# Designing a minibinder for a Streptomyces heme-binding protein

The target is a heme-binding protein from an unclassified Streptomyces.

Target sequence: MHSTRTVGLSDARPIIDVGIAEADRIGAPSNIAVADAGGGPVAHLRMDGAQLGSIEHSIDKAHTSVLVRPPAIWPGTPNRGEFWSMALSGVGRVLVFAGGLPLRIDDEVVGAVGVSDGSPERDTAVAKAAAL

Starting binder sequence: SNEVEDMVRFMRNLYKIVMKFLKDKEAKKELRRLMREIERYAEQGDEDKAFEVAAKMMKEILKVV

Structure prediction before any mutation:
Amino acid sequence: MHSTRTVGLSDARPIIDVGIAEADRIGAPSNIAVADAGGGPVAHLRMDGAQLGSIEHSIDKAHTSVLVRPPAIWPGTPNRGEFWSMALSGVGRVLVFAGGLPLRIDDEVVGAVGVSDGSPERDTAVAKAAAL
Amino acid sequence: SNEVEDMVRFMRNLYKIVMKFLKDKEAKKELRRLMREIERYAEQGDEDKAFEVAAKMMKEILKVV
Repeated sequence: MHSTRTVGLSDARPIIDVGIAEADRIGAPSNIAVADAGGGPVAHLRMDGAQLGSIEHSIDKAHTSVLVRPPAIWPGTPNRGEFWSMALSGVGRVLVFAGGLPLRIDDEVVGAVGVSDGSPERDTAVAKAAAL
Repeated sequence: SNEVEDMVRFMRNLYKIVMKFLKDKEAKKELRRLMREIERYAEQGDEDKAFEVAAKMMKEILKVV
């Protein structure tokens, strides 16, 4: 068995702290969730003033952001190589659109953060800040 | 497994995410049609057409995200 790098609680705490700071800065009290590389929940925090109805959304976003992965090996045929190149470069935009952001080390997904306040633009800003 | 099966699985997972959050009803209708087309061509063994539709679907997704 090869080691699998994954987010643990000690990683999730500073990620969420950065997310809280950005949410405070932009006035968007949020639910912030972190999932590990298998999509398992690691941590969730609800800021004071954040909607209870967004708790499950933040957890869902983190979980979903881990699950979309291109295959590890792509055949090198010319027609299909172009498709896979486009898919790889574009998948990150889809995950950001969904309000989640995968956490990466050396192009390996090790977890994800999911943010929900009720506005896709603010959710994205908080998630991007937290993932740095 | 083969490349077409990998592509269909990838596109289906991406489709589920986009459809969960996309609000534009016309875009949802088009993406649903394209996903069914990918599955149909793959089932028929027309791998080149399946990939052609997948590329079109990926472009449509990128327009709306």

All structures and changes in binding described here are computed, not measured.

## The D60 and M86 patches of the target

The first variant, K20Y, is predicted to improve binding. In helix 1 of the binder, K20 forms a salt bridge with target D60. Tyrosine replaces it with a hydrogen bond and lays its ring against target H57 and D60, so the gain plausibly comes from adding packing while keeping a polar partner for the carboxylate. This variant becomes the parent, the design on which further mutations are made.

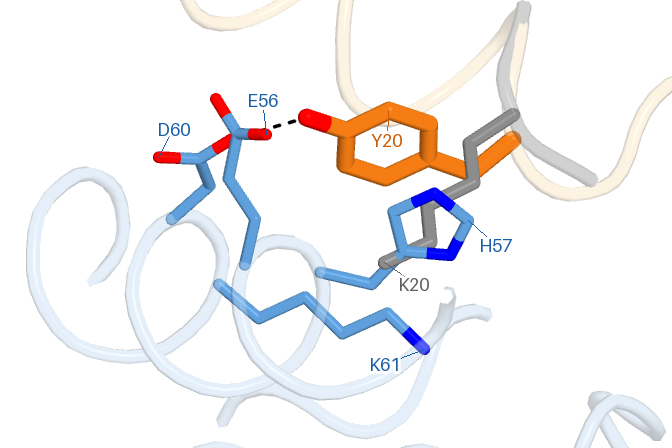
K20Y near target H57 and D60, with the old binder overlaid on the new, the old side chain gray, the new one orange and target residues blue. Here and below, any dashes link polar atoms that lie close in one sampled model; only those that persist from model to model count as bonds in the text.

With A55T/L62F, both in helix 3, the modelled interaction gets much stronger. Binder L62 touches only target G90, whereas phenylalanine spreads across M86, A87, G90 and V94. Glycine and alanine leave a shallow surface on a helix, which suits a broad ring. Binder position 55 meanwhile shifts its contact from target F83 to M86. Neither mutation is tested alone, and both pass into the new parent.

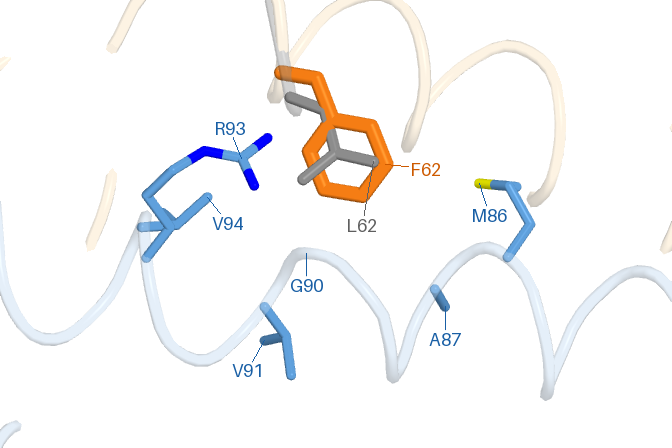
L62F beside target M86, A87, G90 and V94.

## Helix 1 and the surroundings of target R80

E3F/E47V/V64I comes out far behind the parent in the prediction. Binder E3 and E47 both form salt bridges with target R80, and E3 also hydrogen-bonds to target W84. F3 rests against target I73, W74 and R80, but neither it nor V47 can pair with a charge, which is a likely cost. Binder position 64 loses a marginal contact with target F97.

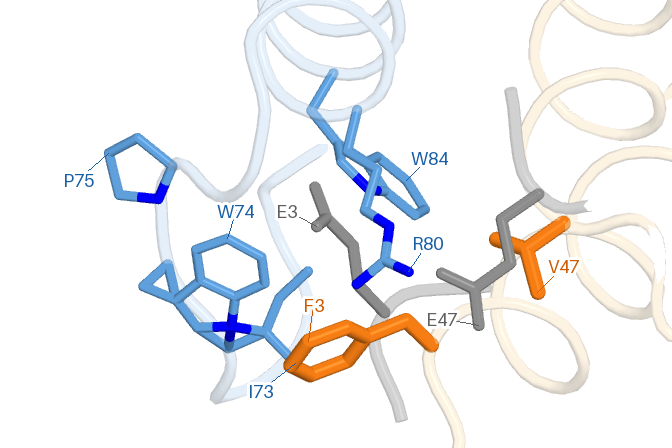
E3F and E47V with target I73, W74, R80 and W84.

I17V leaves predicted binding about the same. The shorter side chain in helix 1 still meets target K61, T64 and L95 but no longer reaches D60, and binder K16 loses its salt bridge to that residue. A smaller branched hydrophobic group appears adequate here. The parent keeps I17.

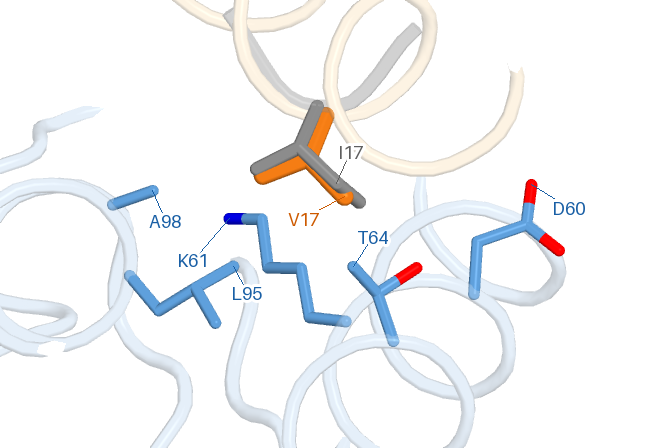
I17V among target D60, K61, T64 and L95.

The calculation strongly disfavors D6E/K16A. Binder position 6 only grazes target W84 with either acidic side chain, while alanine at 16 gives up the salt bridge to target D60. That is the most visible loss, but the same bridge disappears in I17V without a clear penalty, so it may not be the whole explanation.

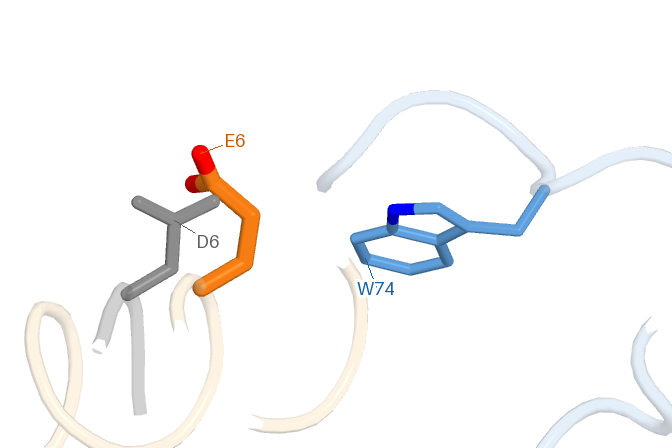
D6E shown with target W74.

E3L/D6Y is predicted to impair binding greatly. Binder Y6 reaches much farther than aspartate, contacting target P70, P71 and W84 and hydrogen-bonding to the backbone of L67 and R69. Binder L3 stays against target R80 and W84 but cannot form glutamate's polar bonds, and binder Y20 loses its hydrogen bond to target D60. The added contacts apparently fail to make up for these losses.

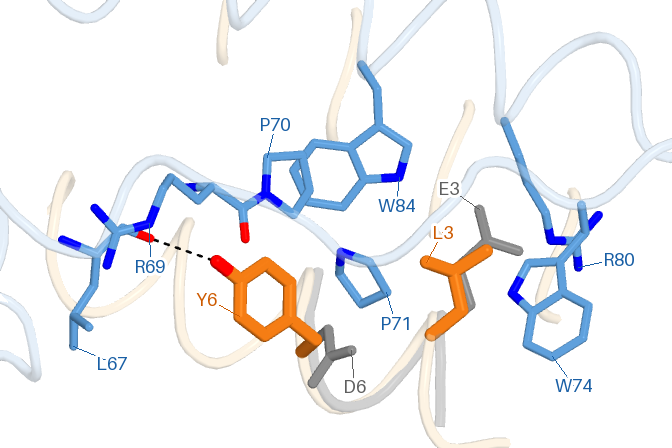
E3L and D6Y with target L67, R69, P70, P71, R80 and W84.

For L14I/Y20E/F21L, the modelled interaction gets much weaker. Binder I14 still meets target V91, and L21 retains the contacts of F21 with target F97, A98 and P120. The clearest change is at binder position 20, where glutamate keeps target H57 but loses D60. Placing one carboxylate near another is probably unfavorable, although this variant does not isolate that effect.

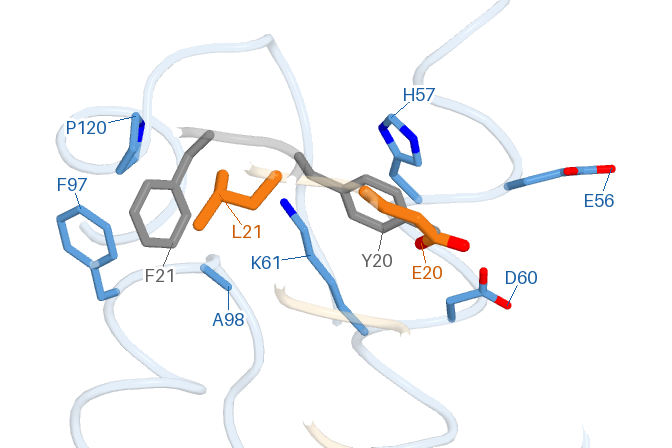
Y20E and F21L near target H57, D60, F97, A98 and P120.

Y20F/F21A/F51D falls far behind in the prediction, and the binder cannot be placed reliably on the target. Only the parent's contacts can suggest why. The mutations remove the hydroxyl that bonds to target D60, strip away the ring lying on target F97, A98 and P120, and put a charge where binder F51 meets target R80 and F83.

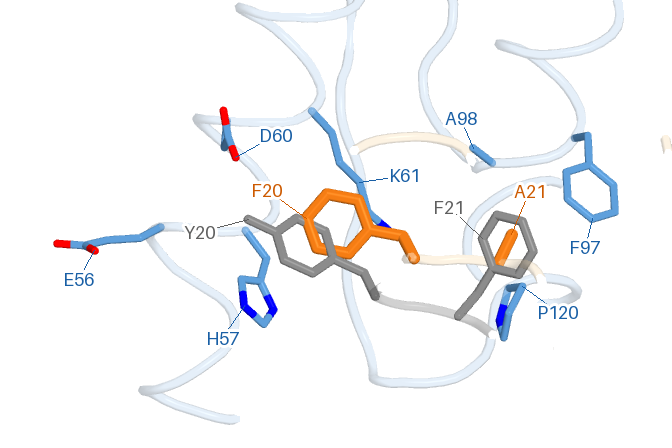
Y20F and F21A with target H57, D60, F97 and P120.

N13M/K16R is strongly disfavored by the calculation. In the parent, binder N13 lies at the fringe of target H63, T64 and L67, and K16 pairs with target D60. Methionine makes position 13 hydrophobic, while arginine preserves the charge at 16. No dependable arrangement of the complex emerges, so contacts cannot explain the result.

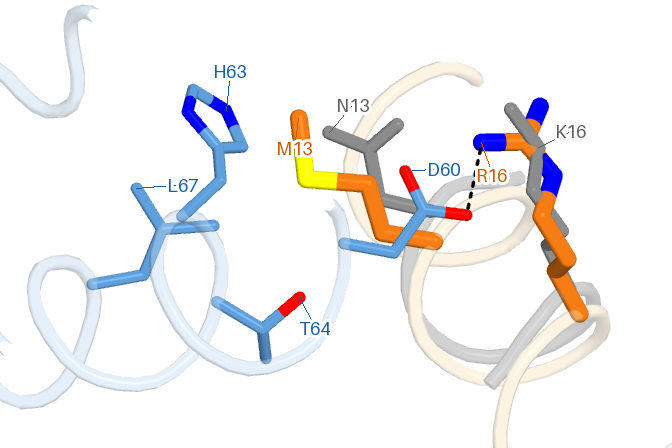
N13M and K16R beside target D60, H63, T64 and L67.

## Helix 3 and the target surface from R80 to V94

A large loss of binding is predicted for E3A/D48G/F51L. All three original binder residues touch target R80, E3 and D48 through salt bridges and F51 through packing that extends to target F83. The variant's placement is uncertain. Removing acidic partners of the arginine is a plausible cause, and glycine may also destabilize helix 3.

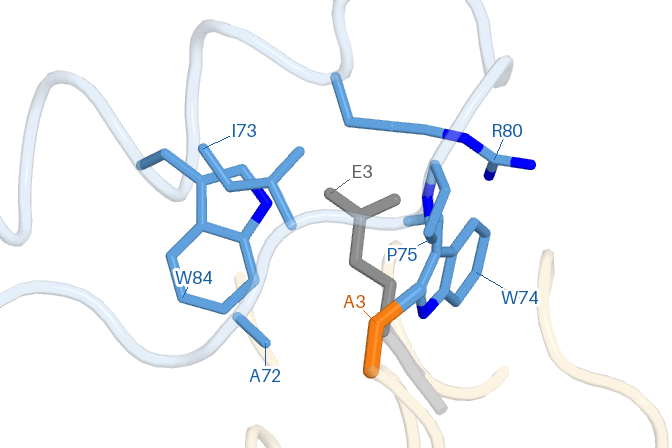
E3A near target W74, R80 and W84.

E3D/E47D/F51A makes the modelled interaction much weaker, and no well-defined complex results. The binder keeps its negative charges, but aspartate is one methylene shorter than glutamate and may not reach target R80 or W84 as well. Alanine also removes the ring that covers target F83, so the effects of reach and packing cannot be separated.

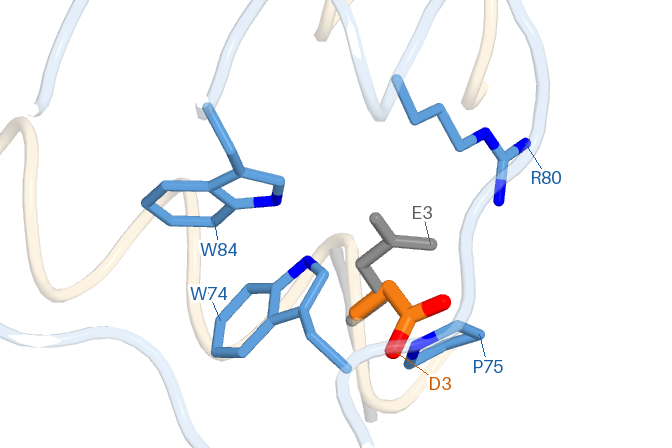
E3D with target W74, R80 and W84, the variant overlaid on the parent's position.

F51M/M58F/F62Y comes out about level with the parent in the prediction. Binder M51 keeps target R80 and F83 and adds W84. At binder position 58, phenylalanine leaves target F83 and gains G90 and V91, while binder Y62 gives up target M86, A87 and V94 and lies against G90 and R93. This surface seems to accept more than one arrangement of large side chains. The parent is retained.

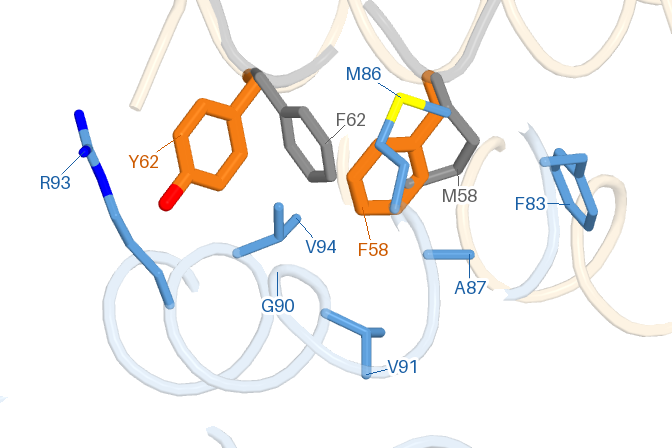
M58F and F62Y against target M86, A87, G90, V91 and R93.

## The two helices, from target W84 to T64

The calculation puts E3L/N13L far behind. Binder position 13 remains at the margin of target H63, T64 and L67. Binder L3 touches target T77 in place of W74, R80 and W84, and the hydrogen bond from binder Y20 to target D60 disappears. As with the other replacements of E3, disruption of its polar bonds is a reasonable suspect.

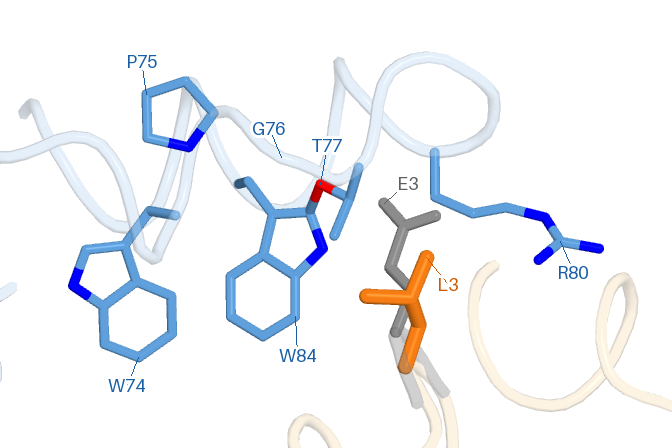
E3L among target W74, T77, R80 and W84.

K16R/I17L/T55I is predicted to impair binding. Binder R16 keeps the salt bridge to target D60 and adds a hydrogen bond to T64, but L17 loses target D60 and L95. Binder I55 moves from target M86 to N79, E82 and F83, and binder F10 loses target W84. The altered packing may outweigh the new hydrogen bond.

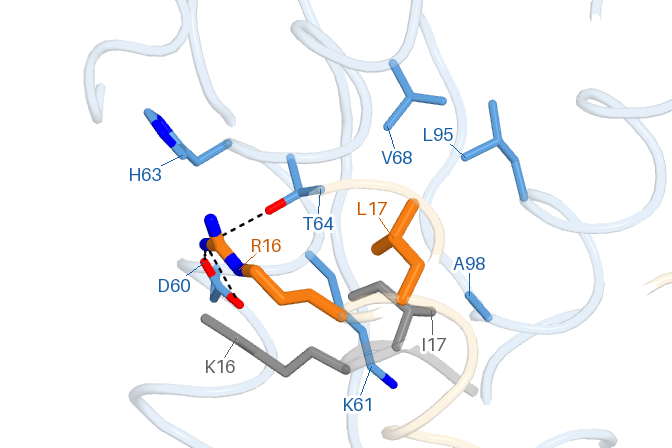
I17L and K16R with target D60, K61, T64 and L95.

With E3Y/K16Y/V65F, predicted binding drops sharply and the binder has no reliable position. The tyrosines remove the charges that pair with target R80 and D60, near opposite ends of helix 1. Phenylalanine also enlarges the binder's terminal residue, which in the parent sits on target V94 and F97. Either lost charge pairing or crowding could contribute.

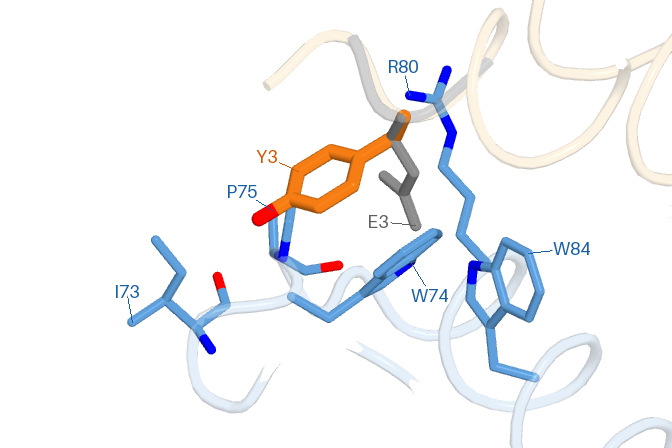
E3Y near target W74, R80 and W84, with the variant superimposed on the parent.

Y20F/M58I is heavily disfavored by the calculation. Binder I58 touches the same target residues as methionine, F83, M86 and A87, although its branched shape may fit them differently. Binder F20 keeps target H57 and gains G118, but it has no hydroxyl, and both it and binder I17 lose target D60. This suggests that Y20 contributes more than an aromatic ring.

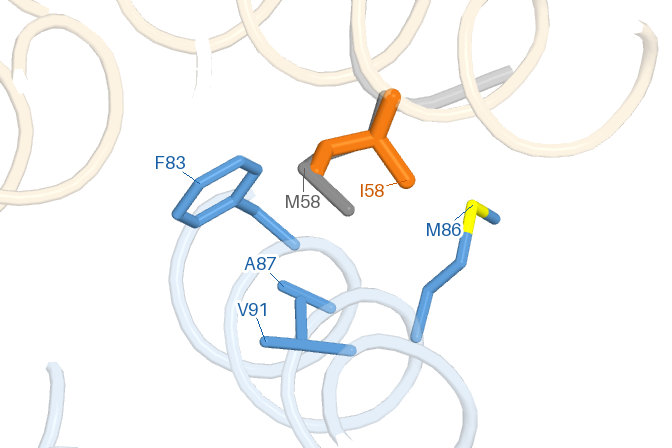
M58I beside target F83, M86 and A87.

M7W/A54Y trails the parent by a wide margin in the prediction. Binder M7 and A54 approach target F83 from helices 1 and 3, with M7 also touching target W84. Much larger rings may overcrowd this shared space, but the modelled complex is too uncertain to confirm a clash.

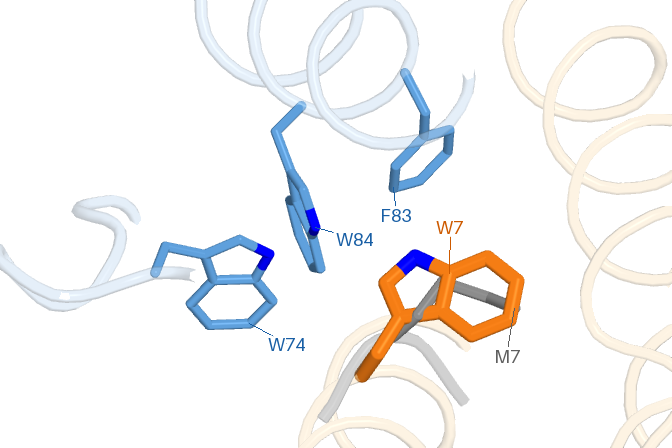
M7W with target W74, F83 and W84, the variant laid over the parent.

I17N greatly weakens the modelled interaction. Asparagine hydrogen-bonds to target T64 and still touches L95, but loses isoleucine's packing against D60, K61 and T64. Binder K16 also loses its salt bridge. Since valine loses that bridge too and is tolerated, the likelier cause is the polar amide, whose hydrogen bond may not repay the cost of shedding water.

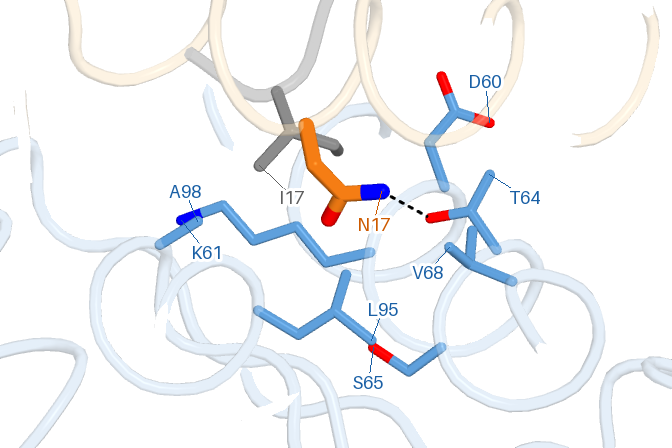
I17N among target D60, K61, T64 and L95.

N13E/K16R/F21V is favored by the calculation. Binder R16 keeps the salt bridge to target D60 and also packs against it, while V21 retains target F97, A98 and P120. Nearby, binder I17 trades target L95 for A98 and Y20 gains target K61, perhaps because the smaller valine lets the helix settle differently. Binder E13 remains peripheral. K16R also occurs in two disfavored variants, so the credit belongs to the combination, and all three mutations are kept.

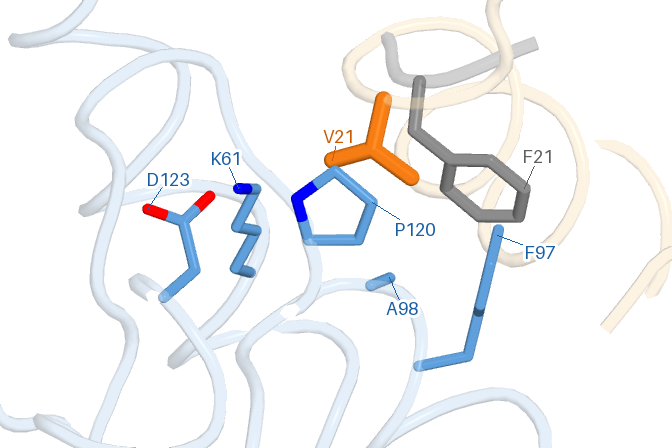
F21V beside target F97, A98 and P120.

## The interface as a whole

The best design carries N13E/K16R/K20Y/F21V/A55T/L62F and is predicted to bind far better than the starting design.

Final binder sequence: SNEVEDMVRFMRELYRIVMYVLKDKEAKKELRRLMREIERYAEQGDEDKAFEVATKMMKEIFKVV

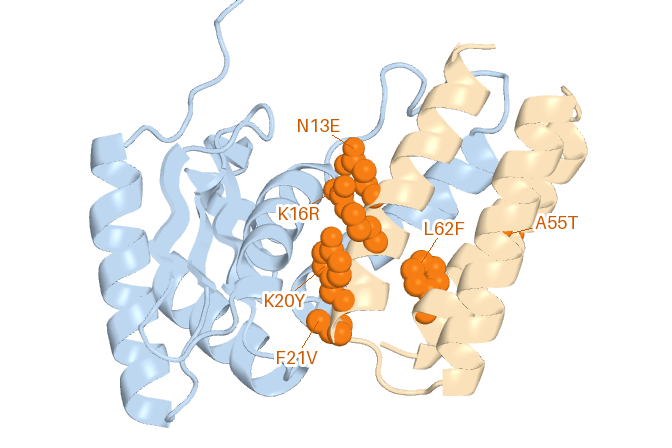
The final complex, with the target pale blue, the binder pale orange and side chains that differ from the start as orange spheres.

The predictions favor a binder that covers the target's hydrophobic surface from F83 to V94 and supplies polar partners on either side. Binder M7, F10, M11 and L14 in helix 1 join F51, A54, T55, M58, I61 and F62 in helix 3 to provide that cover. F62 together with T55 is favored, and another set of large side chains at 51, 58 and 62 is tolerated. Placing bulky aromatics at both 7 and 54 is disfavored.

Around target R80, the predictions favor keeping the binder's acidic E3, E47 and D48. In the final model, E47 and D48 form the salt bridges, while E3 lies against R80 and hydrogen-bonds to target W84. Every variant that replaces E3 falls far behind, even with aspartate, although each also carries other mutations.

Around target D60, the calculation prefers tyrosine at binder position 20, offering both a ring and a hydroxyl, along with a positive residue at 16 and isoleucine or valine at 17. Valine can suffice at binder position 21, against target F97, A98 and P120, at least alongside E13 and R16. The predictions argue against a polar amide at 17 and, on the evidence of combined mutations, against removing the hydroxyl at 20 or trading the charged residues at either end of the interface for extra hydrophobic contact.